# Reshaping a helical minibinder against a bacterial MOSC domain

The target was a bacterial MOSC domain-containing protein, possibly a single domain of a longer chain.

Target sequence: MSKIIGLGIAKNSSQKIEEVSKAELIAGKGIIGDRHFHENNSVRSQITLIESENIDYYNNKFKTNYSYLDFRRNVVTKGIELNNLVGNKLSIGNIEIEGHDLCRPCKHLEETLNGKDIIKEFLRRGGLRCEILTSGTINLQDKITIL

Starting binder, 72 residues: GLEDLTEQEIRDEAKEYYSIILQERLQEENASLLEEEFDDEEDFFEDMSDRAWEIIEENFDELLEEFKELNQ

In silico complex, binder last:
Amino acid sequence: MSKIIGLGIAKNSSQKIEEVSKAELIAGKGIIGDRHFHENNSVRSQITLIESENIDYYNNKFKTNYSYLDFRRNVVTKGIELNNLVGNKLSIGNIEIEGHDLCRPCKHLEETLNGKDIIKEFLRRGGLRCEILTSGTINLQDKITIL
Amino acid sequence: GLEDLTEQEIRDEAKEYYSIILQERLQEENASLLEEEFDDEEDFFEDMSDRAWEIIEENFDELLEEFKELNQ
């Protein structure tokens, strides 16, 4: 069963992602309290998702112990593959979102994590940038479904 | 050499190589914009990364051939 198992926000880029049990999403704008929330926001900057499996793979391969939110995406998923979902609509609980672009690995993230081969290992494992289509609340353990 | 790698592995190596170079170059070329046009440092780095990946994706055939020549 495909579900969300992590939720995080940060007020600004210098702050660590704070784990939350629920998040309020505003269509077209982002997550309330998150650094990328804006009144006139790009469809590629409103909410980001990453598969927990990609982080587990990295941790096992490199014998590291990163937490899921160290990768600074908002939503951590389990049981769904995100790479083929650009252009697809998804639901999280009762909220609809749409995939617009893959998250590409950033050199700065690699430096911040101080991890080996982060860029190479996340070329196709970096997650999905999404637009929020409907407003409402999502919660940890909400089902995520391809529409 | 590249002889022990699959085509997909070679493409991934090229993407890593150029992503690092282009992000660093764009960061240096646009360093003055950080304080003037970006809310914070991470937004700047993300924008430079996005620009780098756009260049890579738009020019990848040529970059891949250049990469292969460099690593014969």
């Amino acid at each position: 069963m495909s579900k969300i198992i992590g939720l995080g926000i940060a007020k600004n880029s210098s702050q660590k992602i704070e784990e939350v049990s629920k998040a309020e999403l505003i269509a077209g704008k982002g997550i309330i309290g998150d650094r990328h929330f804006h009144e006139n926001n790009s469809v590629r900057s409103q909410i980001t998702l990453i598969e927990s499996e990609n982080i587990d793979y990295y941790n096992n391969k490199f014998k590291t112990n990163y937490s899921y939110l160290d990768f600074r995406r908002n939503v951590v998923t389990k049981g769904i593959e995100l790479n083929n979902l650009v252009g697809n609509k998804l639901s999280i609980g009762n909220i609809e979102i749409e995939g617009h672009d893959l998250c590409r690995p950033c050199k700065h993230l690699e430096e911040t994590l101080n991890g080996k081969d982060i860029i190479k290992e996340f070329l196709r494992r970096g997650g999905l940038r999404c637009e929020i289509l409907t407003s409402g609340t999502i919660n940890l353990q909400d089902k995520i479904t391809i529409l | 050499g590249l002889e022990d790698l699959t085509e997909q592995e070679i493409r991934d190596e090229a993407k890593e190589y150029y992503s690092i170079i282009l992000q660093e170059r764009l960061q240096e070329e646009n360093a003055s914009l950080l304080e003037e046009e970006f809310d914070d440092e991470e937004d700047f780095f993300e924008d430079m990364s996005d620009r780098a990946w756009e260049i890579i994706e738009e020019n990848f055939d040529e970059l891949l051939e250049e990469f292969k020549e460099l690593n014969q």

The site was rich in basic side chains. It centred on the target's stretch from Arg104 to His108, with Ile119, Lys120, Leu123 and Arg124 toward one end and Ser13, Arg35, His36 and Arg72 toward the other. The binder met it with two helices and the loop between them.

No experiment supports the structures or binding outcomes described here; all were computed. Each design was made by swapping binder residues in the best design so far, the incumbent, and was then compared with it.

## The loop and the neighbouring helices

The first design carried Asp40→Lys in the binder's loop, where the aspartate hydrogen-bonded to the side chain and backbone of target Ser13. Against the incumbent, the swap was predicted to leave binding unchanged, and it was not kept. Lysine only grazed Ser13, which suggested that those hydrogen bonds were dispensable.

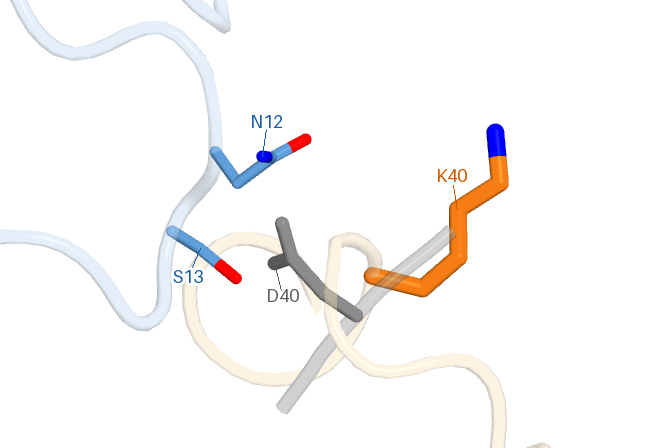
Asp40→Lys beside target Asn12 and Ser13, with the old side chain in gray, the new one in orange and target residues in blue. These views use one predicted model apiece and draw its polar contacts as dashes; only those that persist from model to model count as bonds in the text.

Glu46→Gln, in the second helix, replaced an acid that hydrogen-bonded to target His36. It produced equivalent predicted binding, so the incumbent stayed. Glutamine lost that bond and merely brushed target Cys106 and Arg129. Apparently little depended on this charge.

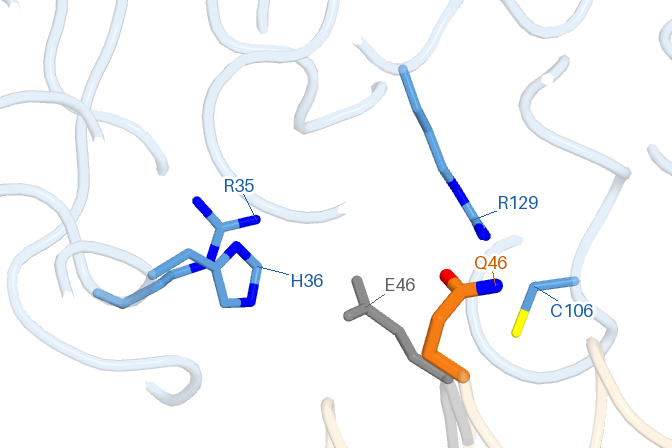
Glu46→Gln near target Arg35, His36, Cys106 and Arg129.

Asp40→Tyr came together with Trp53→Val. Asp40 lay against target Ser13, while Trp53 rested on target Arg104, Pro105 and Leu123 and hydrogen-bonded to the Pro105 backbone. By the model's reckoning, this was a far weaker binder than the incumbent, and it was dropped. No reliable bound arrangement emerged. Valine may have been too small to cover the patch, though the tyrosine could also have been responsible.

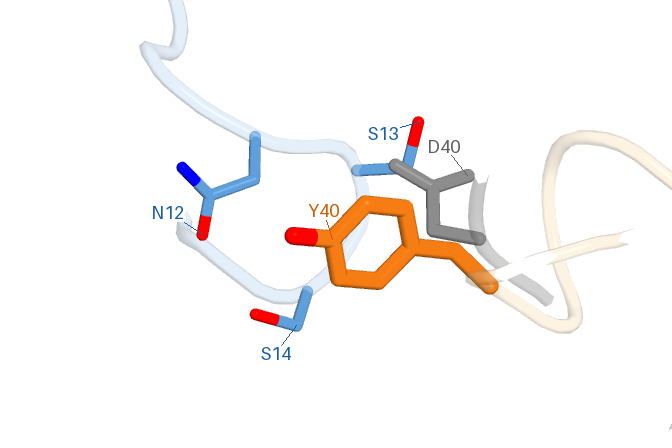
Asp40→Tyr near target Asn12, Ser13 and Ser14.

Ser19→Pro altered a first-helix residue that scarcely reached target Ile119. Predicted binding deteriorated sharply, and the swap was discarded. The model could not place the binder with confidence. Proline lacks the backbone NH that a helix needs, so it probably disturbed the helix carrying the neighbouring contacts.

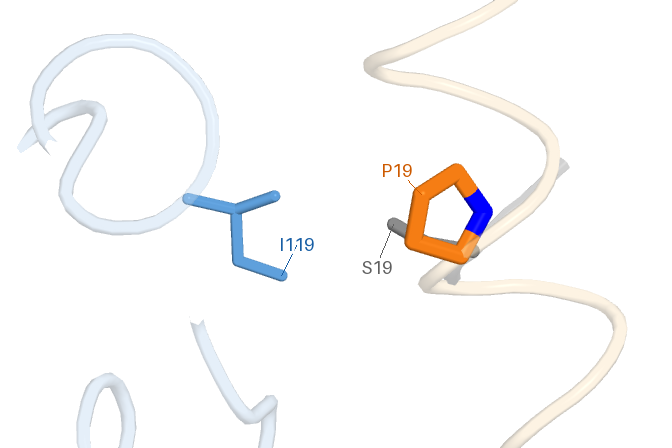
Ser19→Pro beside target Ile119.

## The surface around target Pro105 and Cys106

Ser49→Val changed a small second-helix residue lying against target Cys106. With valine in place, modelled binding was about the same, and the incumbent stood. Valine still touched Cys106, while the hydrogen bond to the target's Pro105 backbone passed from binder Trp53 to binder Gln23. The position evidently had room for a modest nonpolar group.

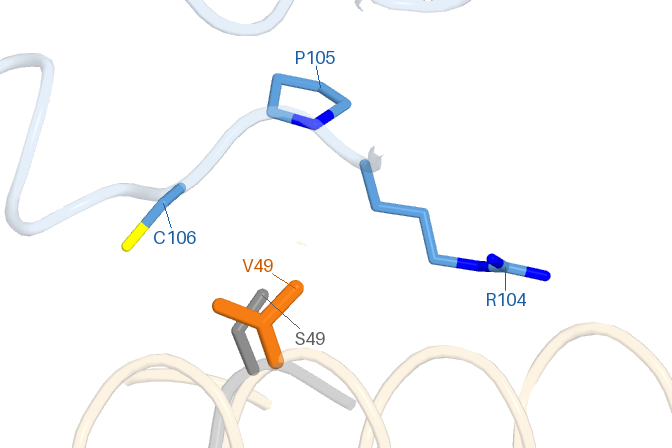
Ser49→Val near target Arg104, Pro105 and Cys106.

The next design combined Glu46→Thr and Ser49→Asp, replacing the partners of target His36 and Cys106, respectively. The pair was predicted to leave a much poorer binder and was rejected. It yielded no trustworthy complex. Pressing a charge against Cys106 may have been costly, but both new residues also favor helices less than glutamate does, and neither was tested alone.

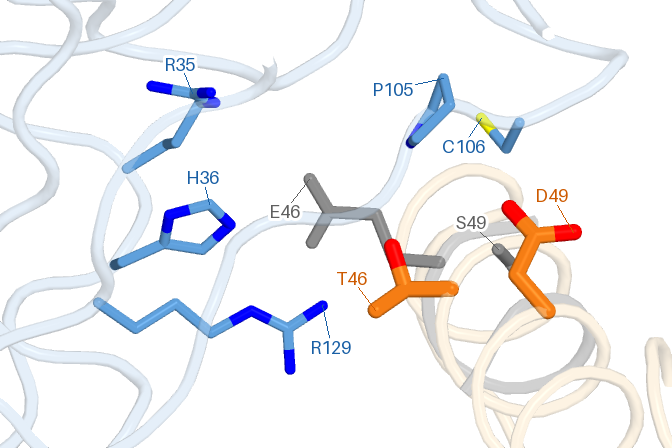
Ser49→Asp and Glu46→Thr near target Arg35, His36, Pro105, Cys106 and Arg129.

Trp53→Phe shrank the ring that covered target Arg104, Pro105 and Leu123. It produced tighter predicted binding and became the incumbent. Phenylalanine kept that packing. It could not donate tryptophan's hydrogen bond to the Pro105 backbone, but binder Ser49 now supplied one, while binder Glu46 let go of target His36. The smaller aromatic ring probably fitted the patch more comfortably.

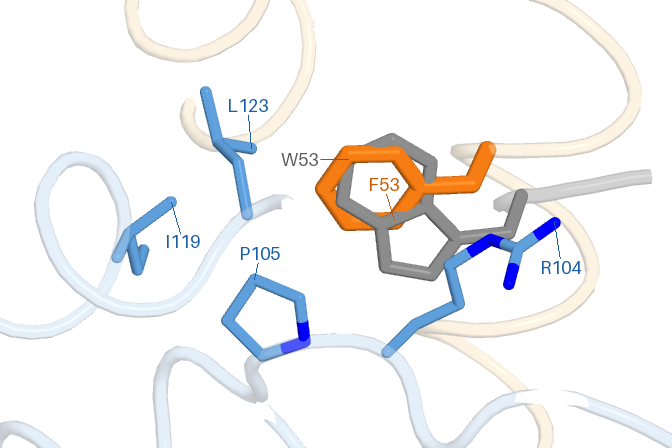
Trp53→Phe among target Arg104, Pro105, Ile119 and Leu123.

## Facing target Arg35 and Arg72

Glu42→Ala trimmed a second-helix residue that lay against target Ser13 and formed salt bridges with target Arg35 and Arg72. The model judged this variant far weaker than the incumbent, which remained. Alanine made only glancing contact with target Ser13 and His108. Losing the charge pairing was the likely cause.

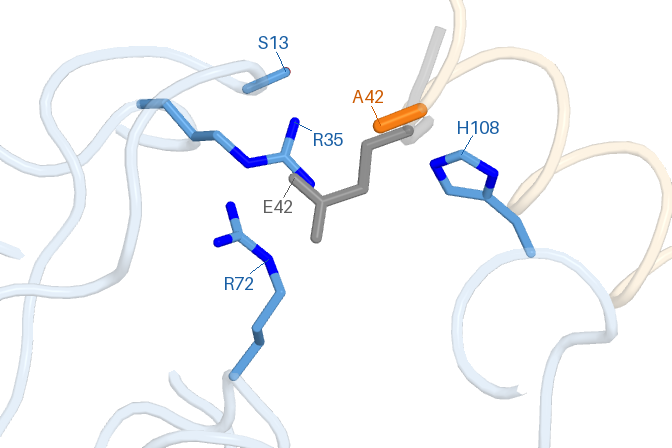
Glu42→Ala near target Ser13, Arg35, Arg72 and His108.

Glu42→Ser put a small polar group in place of the same salt-bridging acid. Computed binding again fell steeply, and the glutamate stayed. Serine preserved the contact with target Ser13 but engaged neither arginine, implying that the position needed charge and reach more than simple polarity.

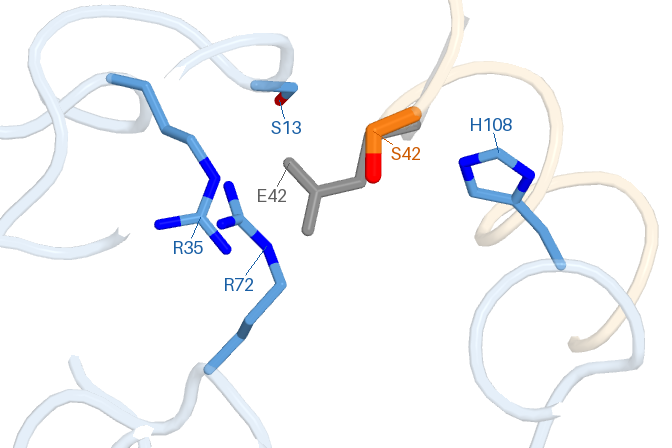
Glu42→Ser near target Ser13, Arg35, Arg72 and His108.

## The first helix and the loop

Asp12→Tyr replaced a first-helix residue that touched target Leu123 and paired with target Arg124. With tyrosine in place, predicted binding was weaker, and the swap was set aside. The ring still met Leu123, but this apparently did not make up for the lost salt bridge.

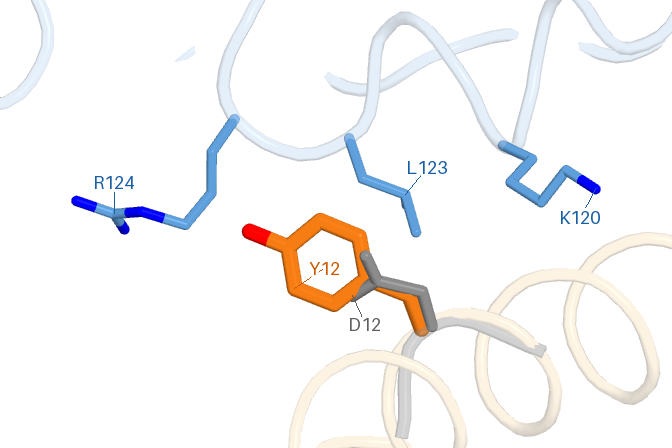
Asp12→Tyr near target Lys120, Leu123 and Arg124.

Gln8→Asp was paired with Asp39→His. Gln8 just reached target Arg124, and Asp39, in the loop, hydrogen-bonded to target His38. Together the swaps were predicted to make a better binder, and both entered the incumbent. Binder His39 lay against His38, whereas Asp8 had no lasting target contact. Packing between the histidines may have helped, as may extra negative charge near a basic surface; the design could not separate these effects.

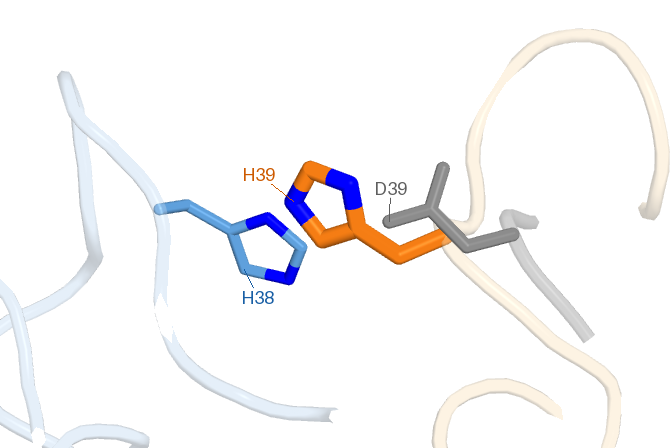
Asp39→His beside target His38.

Another design joined Ile20→Phe with Asp40→Lys. Ile20 sat against target Lys107 and Ile119, and Asp40 against target Ser13. The combination produced looser modelled binding and was not adopted. Phenylalanine kept isoleucine's partners and also reached target Glu110, but Lys40 hardly met Ser13, and binder His39 left target His38. Because Lys40 had been neutral earlier, the bulky ring was the likelier cause, although the incumbent had since changed.

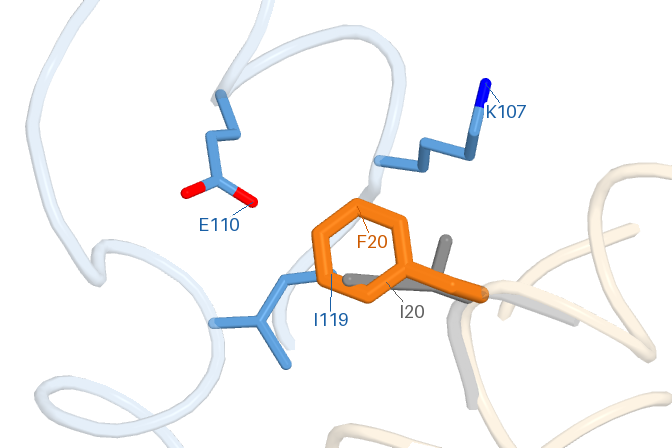
Ile20→Phe near target Lys107, Glu110 and Ile119.

## Along the second helix

Glu46→Asp shortened a side chain that by now only skimmed target Arg129. By the model's estimate, the variant bound as well as the incumbent, without displacing it. Aspartate lightly touched target Cys106 and Arg129, again suggesting a peripheral position.

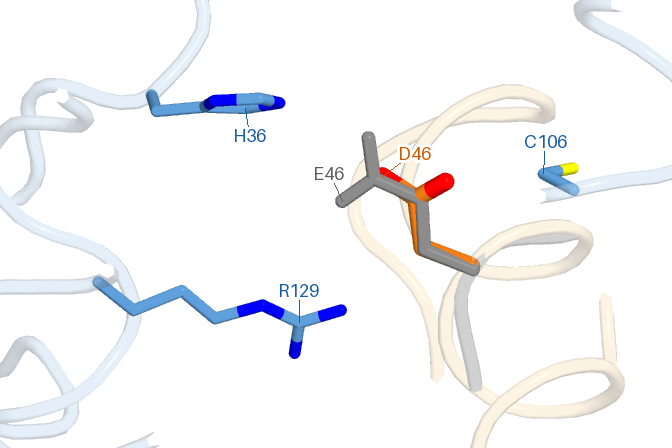
Glu46→Asp near target His36, Cys106 and Arg129.

Asp43→Ser and Asp50→Ser were made together. Asp43 hydrogen-bonded to target His36, while Asp50 paired with target Arg44 and Arg129 but also sat near the like charge of target Asp101. Predicted binding held steady, and both aspartates were retained. Ser43 kept the His36 bond, and Ser50 hydrogen-bonded to Asp101. Relief from repulsion may have offset the lost salt bridges, with help from new contacts of binder Asp40 and Glu42 with His36.

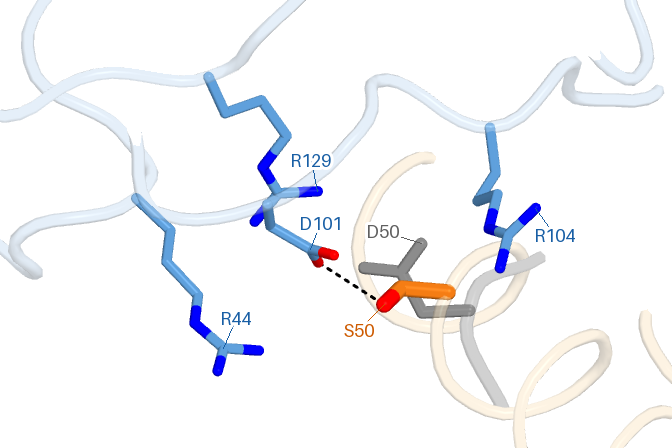
Asp50→Ser near target Arg44, Asp101, Arg104 and Arg129.

Glu42→Leu came with Ser49→Phe. Glu42 paired with target Arg35 and Arg72, and Ser49 touched target Cys106 and bonded to the Pro105 backbone. With these swaps, expected binding was far weaker, so the incumbent remained. The model found no convincing way to seat the binder. Losing the glutamate could have sufficed, given the earlier single swaps, and a large ring may also have crowded Cys106.

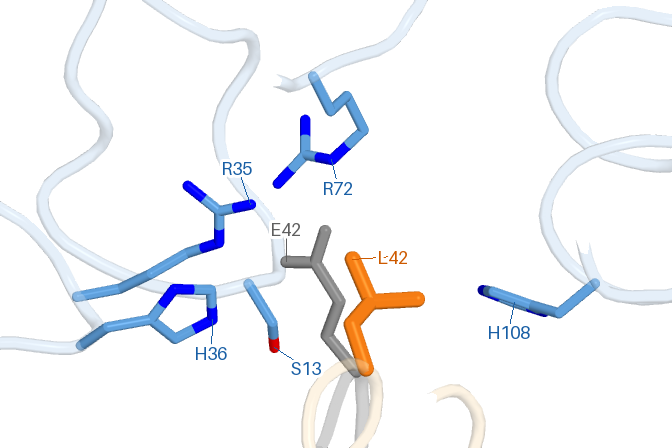
Glu42→Leu near target Ser13, Arg35, His36, Arg72 and His108.

Glu42→Gly and Phe53→Ile replaced, respectively, the acid facing target Arg35 and Arg72 and the ring on target Arg104 and Leu123. The result was predicted to be a much poorer binder and was abandoned. Its position on the target was too uncertain to interpret. Glycine offered no charge and tends to loosen helices, so isoleucine's share of the loss could not be judged.

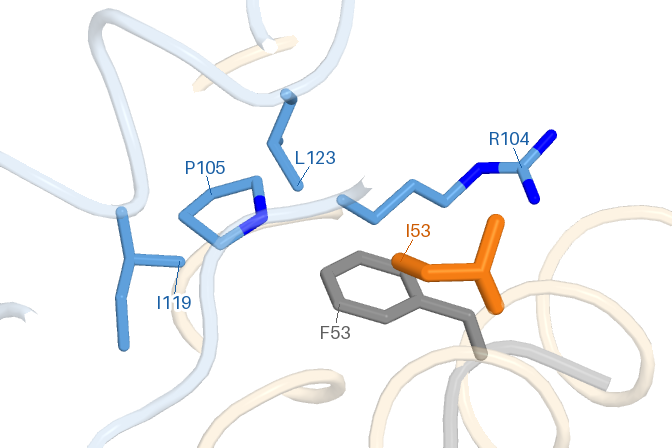
Phe53→Ile among target Arg104, Pro105, Ile119 and Leu123.

Ser49→Ala was combined with Glu54→Asp. Ser49 contacted target Pro105 and Cys106, whereas Glu54 had no consistent partner. The pair produced tighter predicted binding and became the incumbent. Alanine stayed against Cys106, binder Gln23 took over the hydrogen bond to the Pro105 backbone, and Asp54 formed a salt bridge with target Arg104. The new bridge and alanine's preference for helices were both plausible contributors.

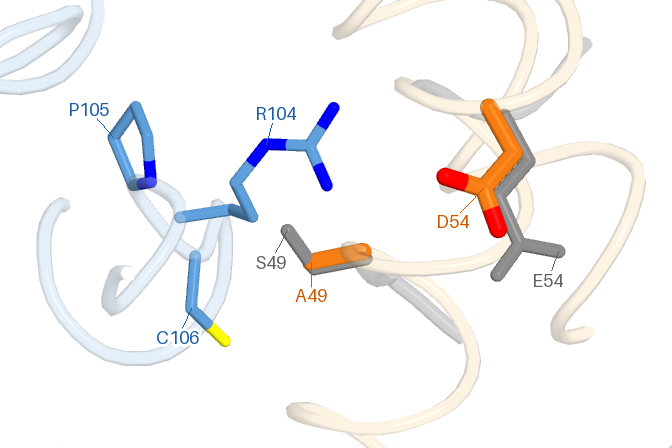
Ser49→Ala and Glu54→Asp near target Arg104, Pro105 and Cys106.

## Contacts from target Lys107 to Lys120

Glu16→Ala cut back a first-helix residue that touched target Ile119 and Lys120 and hydrogen-bonded to the Lys120 backbone, while lying close to target Glu110 and Asp117. The model rated this variant a stronger binder, and it became the incumbent. Alanine kept only the packing against Lys120. Removing an acid from beside the target's own acids probably outweighed the contacts given up.

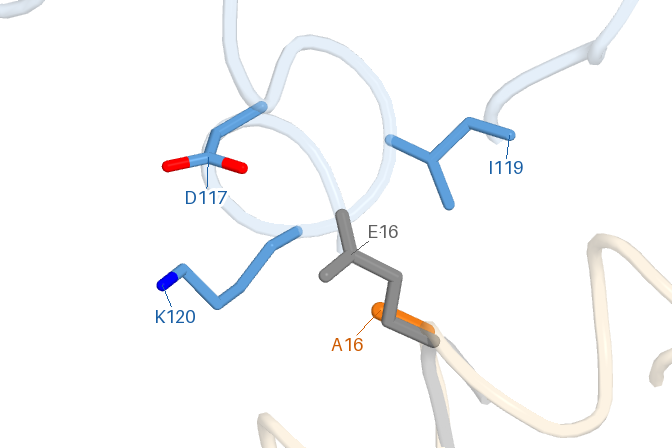
Glu16→Ala near target Asp117, Ile119 and Lys120.

Gln23→Val was made alongside Glu42→Asn. Gln23 lay against target Cys106 and Lys107 and hydrogen-bonded to the backbone at Pro105 and Lys107; Glu42 engaged target Ser13, Arg35 and Arg72. Predicted binding deteriorated greatly, and the design was rejected. Valine made no persistent contact, and binder Ile20 and Glu24 came away from Lys107. Asparagine held on to Ser13 but not the arginines. Either swap could have contributed, and the outcome matched every other loss of Glu42.

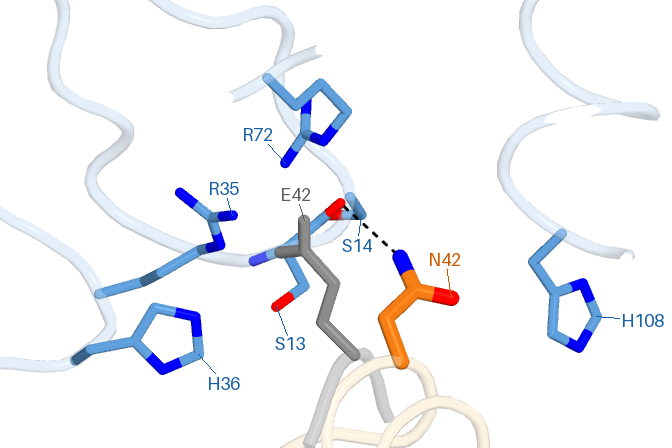
Glu42→Asn near target Ser13, Ser14, Arg35, His36, Arg72 and His108.

## What this target wants

The best design overall carried Gln8→Asp, Glu16→Ala, Asp39→His, Ser49→Ala, Trp53→Phe and Glu54→Asp. It was predicted to bind far better than the start, with a confidently modelled interface.

Final sequence: GLEDLTEDEIRDEAKAYYSIILQERLQEENASLLEEEFHDEEDFFEDMADRAFDIIEENFDELLEEFKELNQ

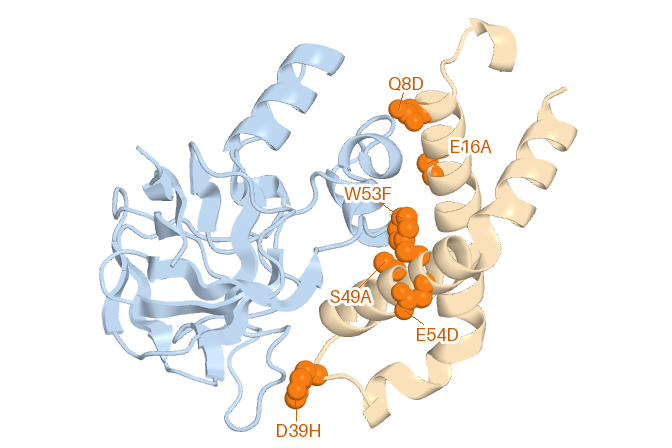
The whole final complex, with the target in pale blue, the binder in pale orange and side chains that differ from the start as orange spheres.

The predictions favored acids placed directly opposite the target's arginines. The clearest case was binder Glu42, facing Arg35 and Arg72, followed by binder Asp12, facing Arg124. Binder Asp54 and Glu57 paired with target Arg104, though neither was tested alone. Acid was not welcome everywhere: at binder position 16, near target Glu110 and Asp117, alanine was preferred.

At the centre, the predictions favored phenylalanine at binder position 53, over target Arg104, Pro105 and Leu123, and a small uncharged residue at 49, against target Cys106. With less direct evidence, they supported keeping binder Gln23 for its hydrogen bonds to the target backbone, Ile20 against target Lys107 and Ile119, and His39 against target His38. Binder positions 40, 43, 46 and 50 tolerated some polar replacements without gain.

The predictions argued most strongly against removing the charge at binder position 42 or putting proline into the first helix. Bulk at 20, bulk or charge at 49 and a branched aliphatic residue at 53 also looked unpromising, although each appeared only alongside another swap.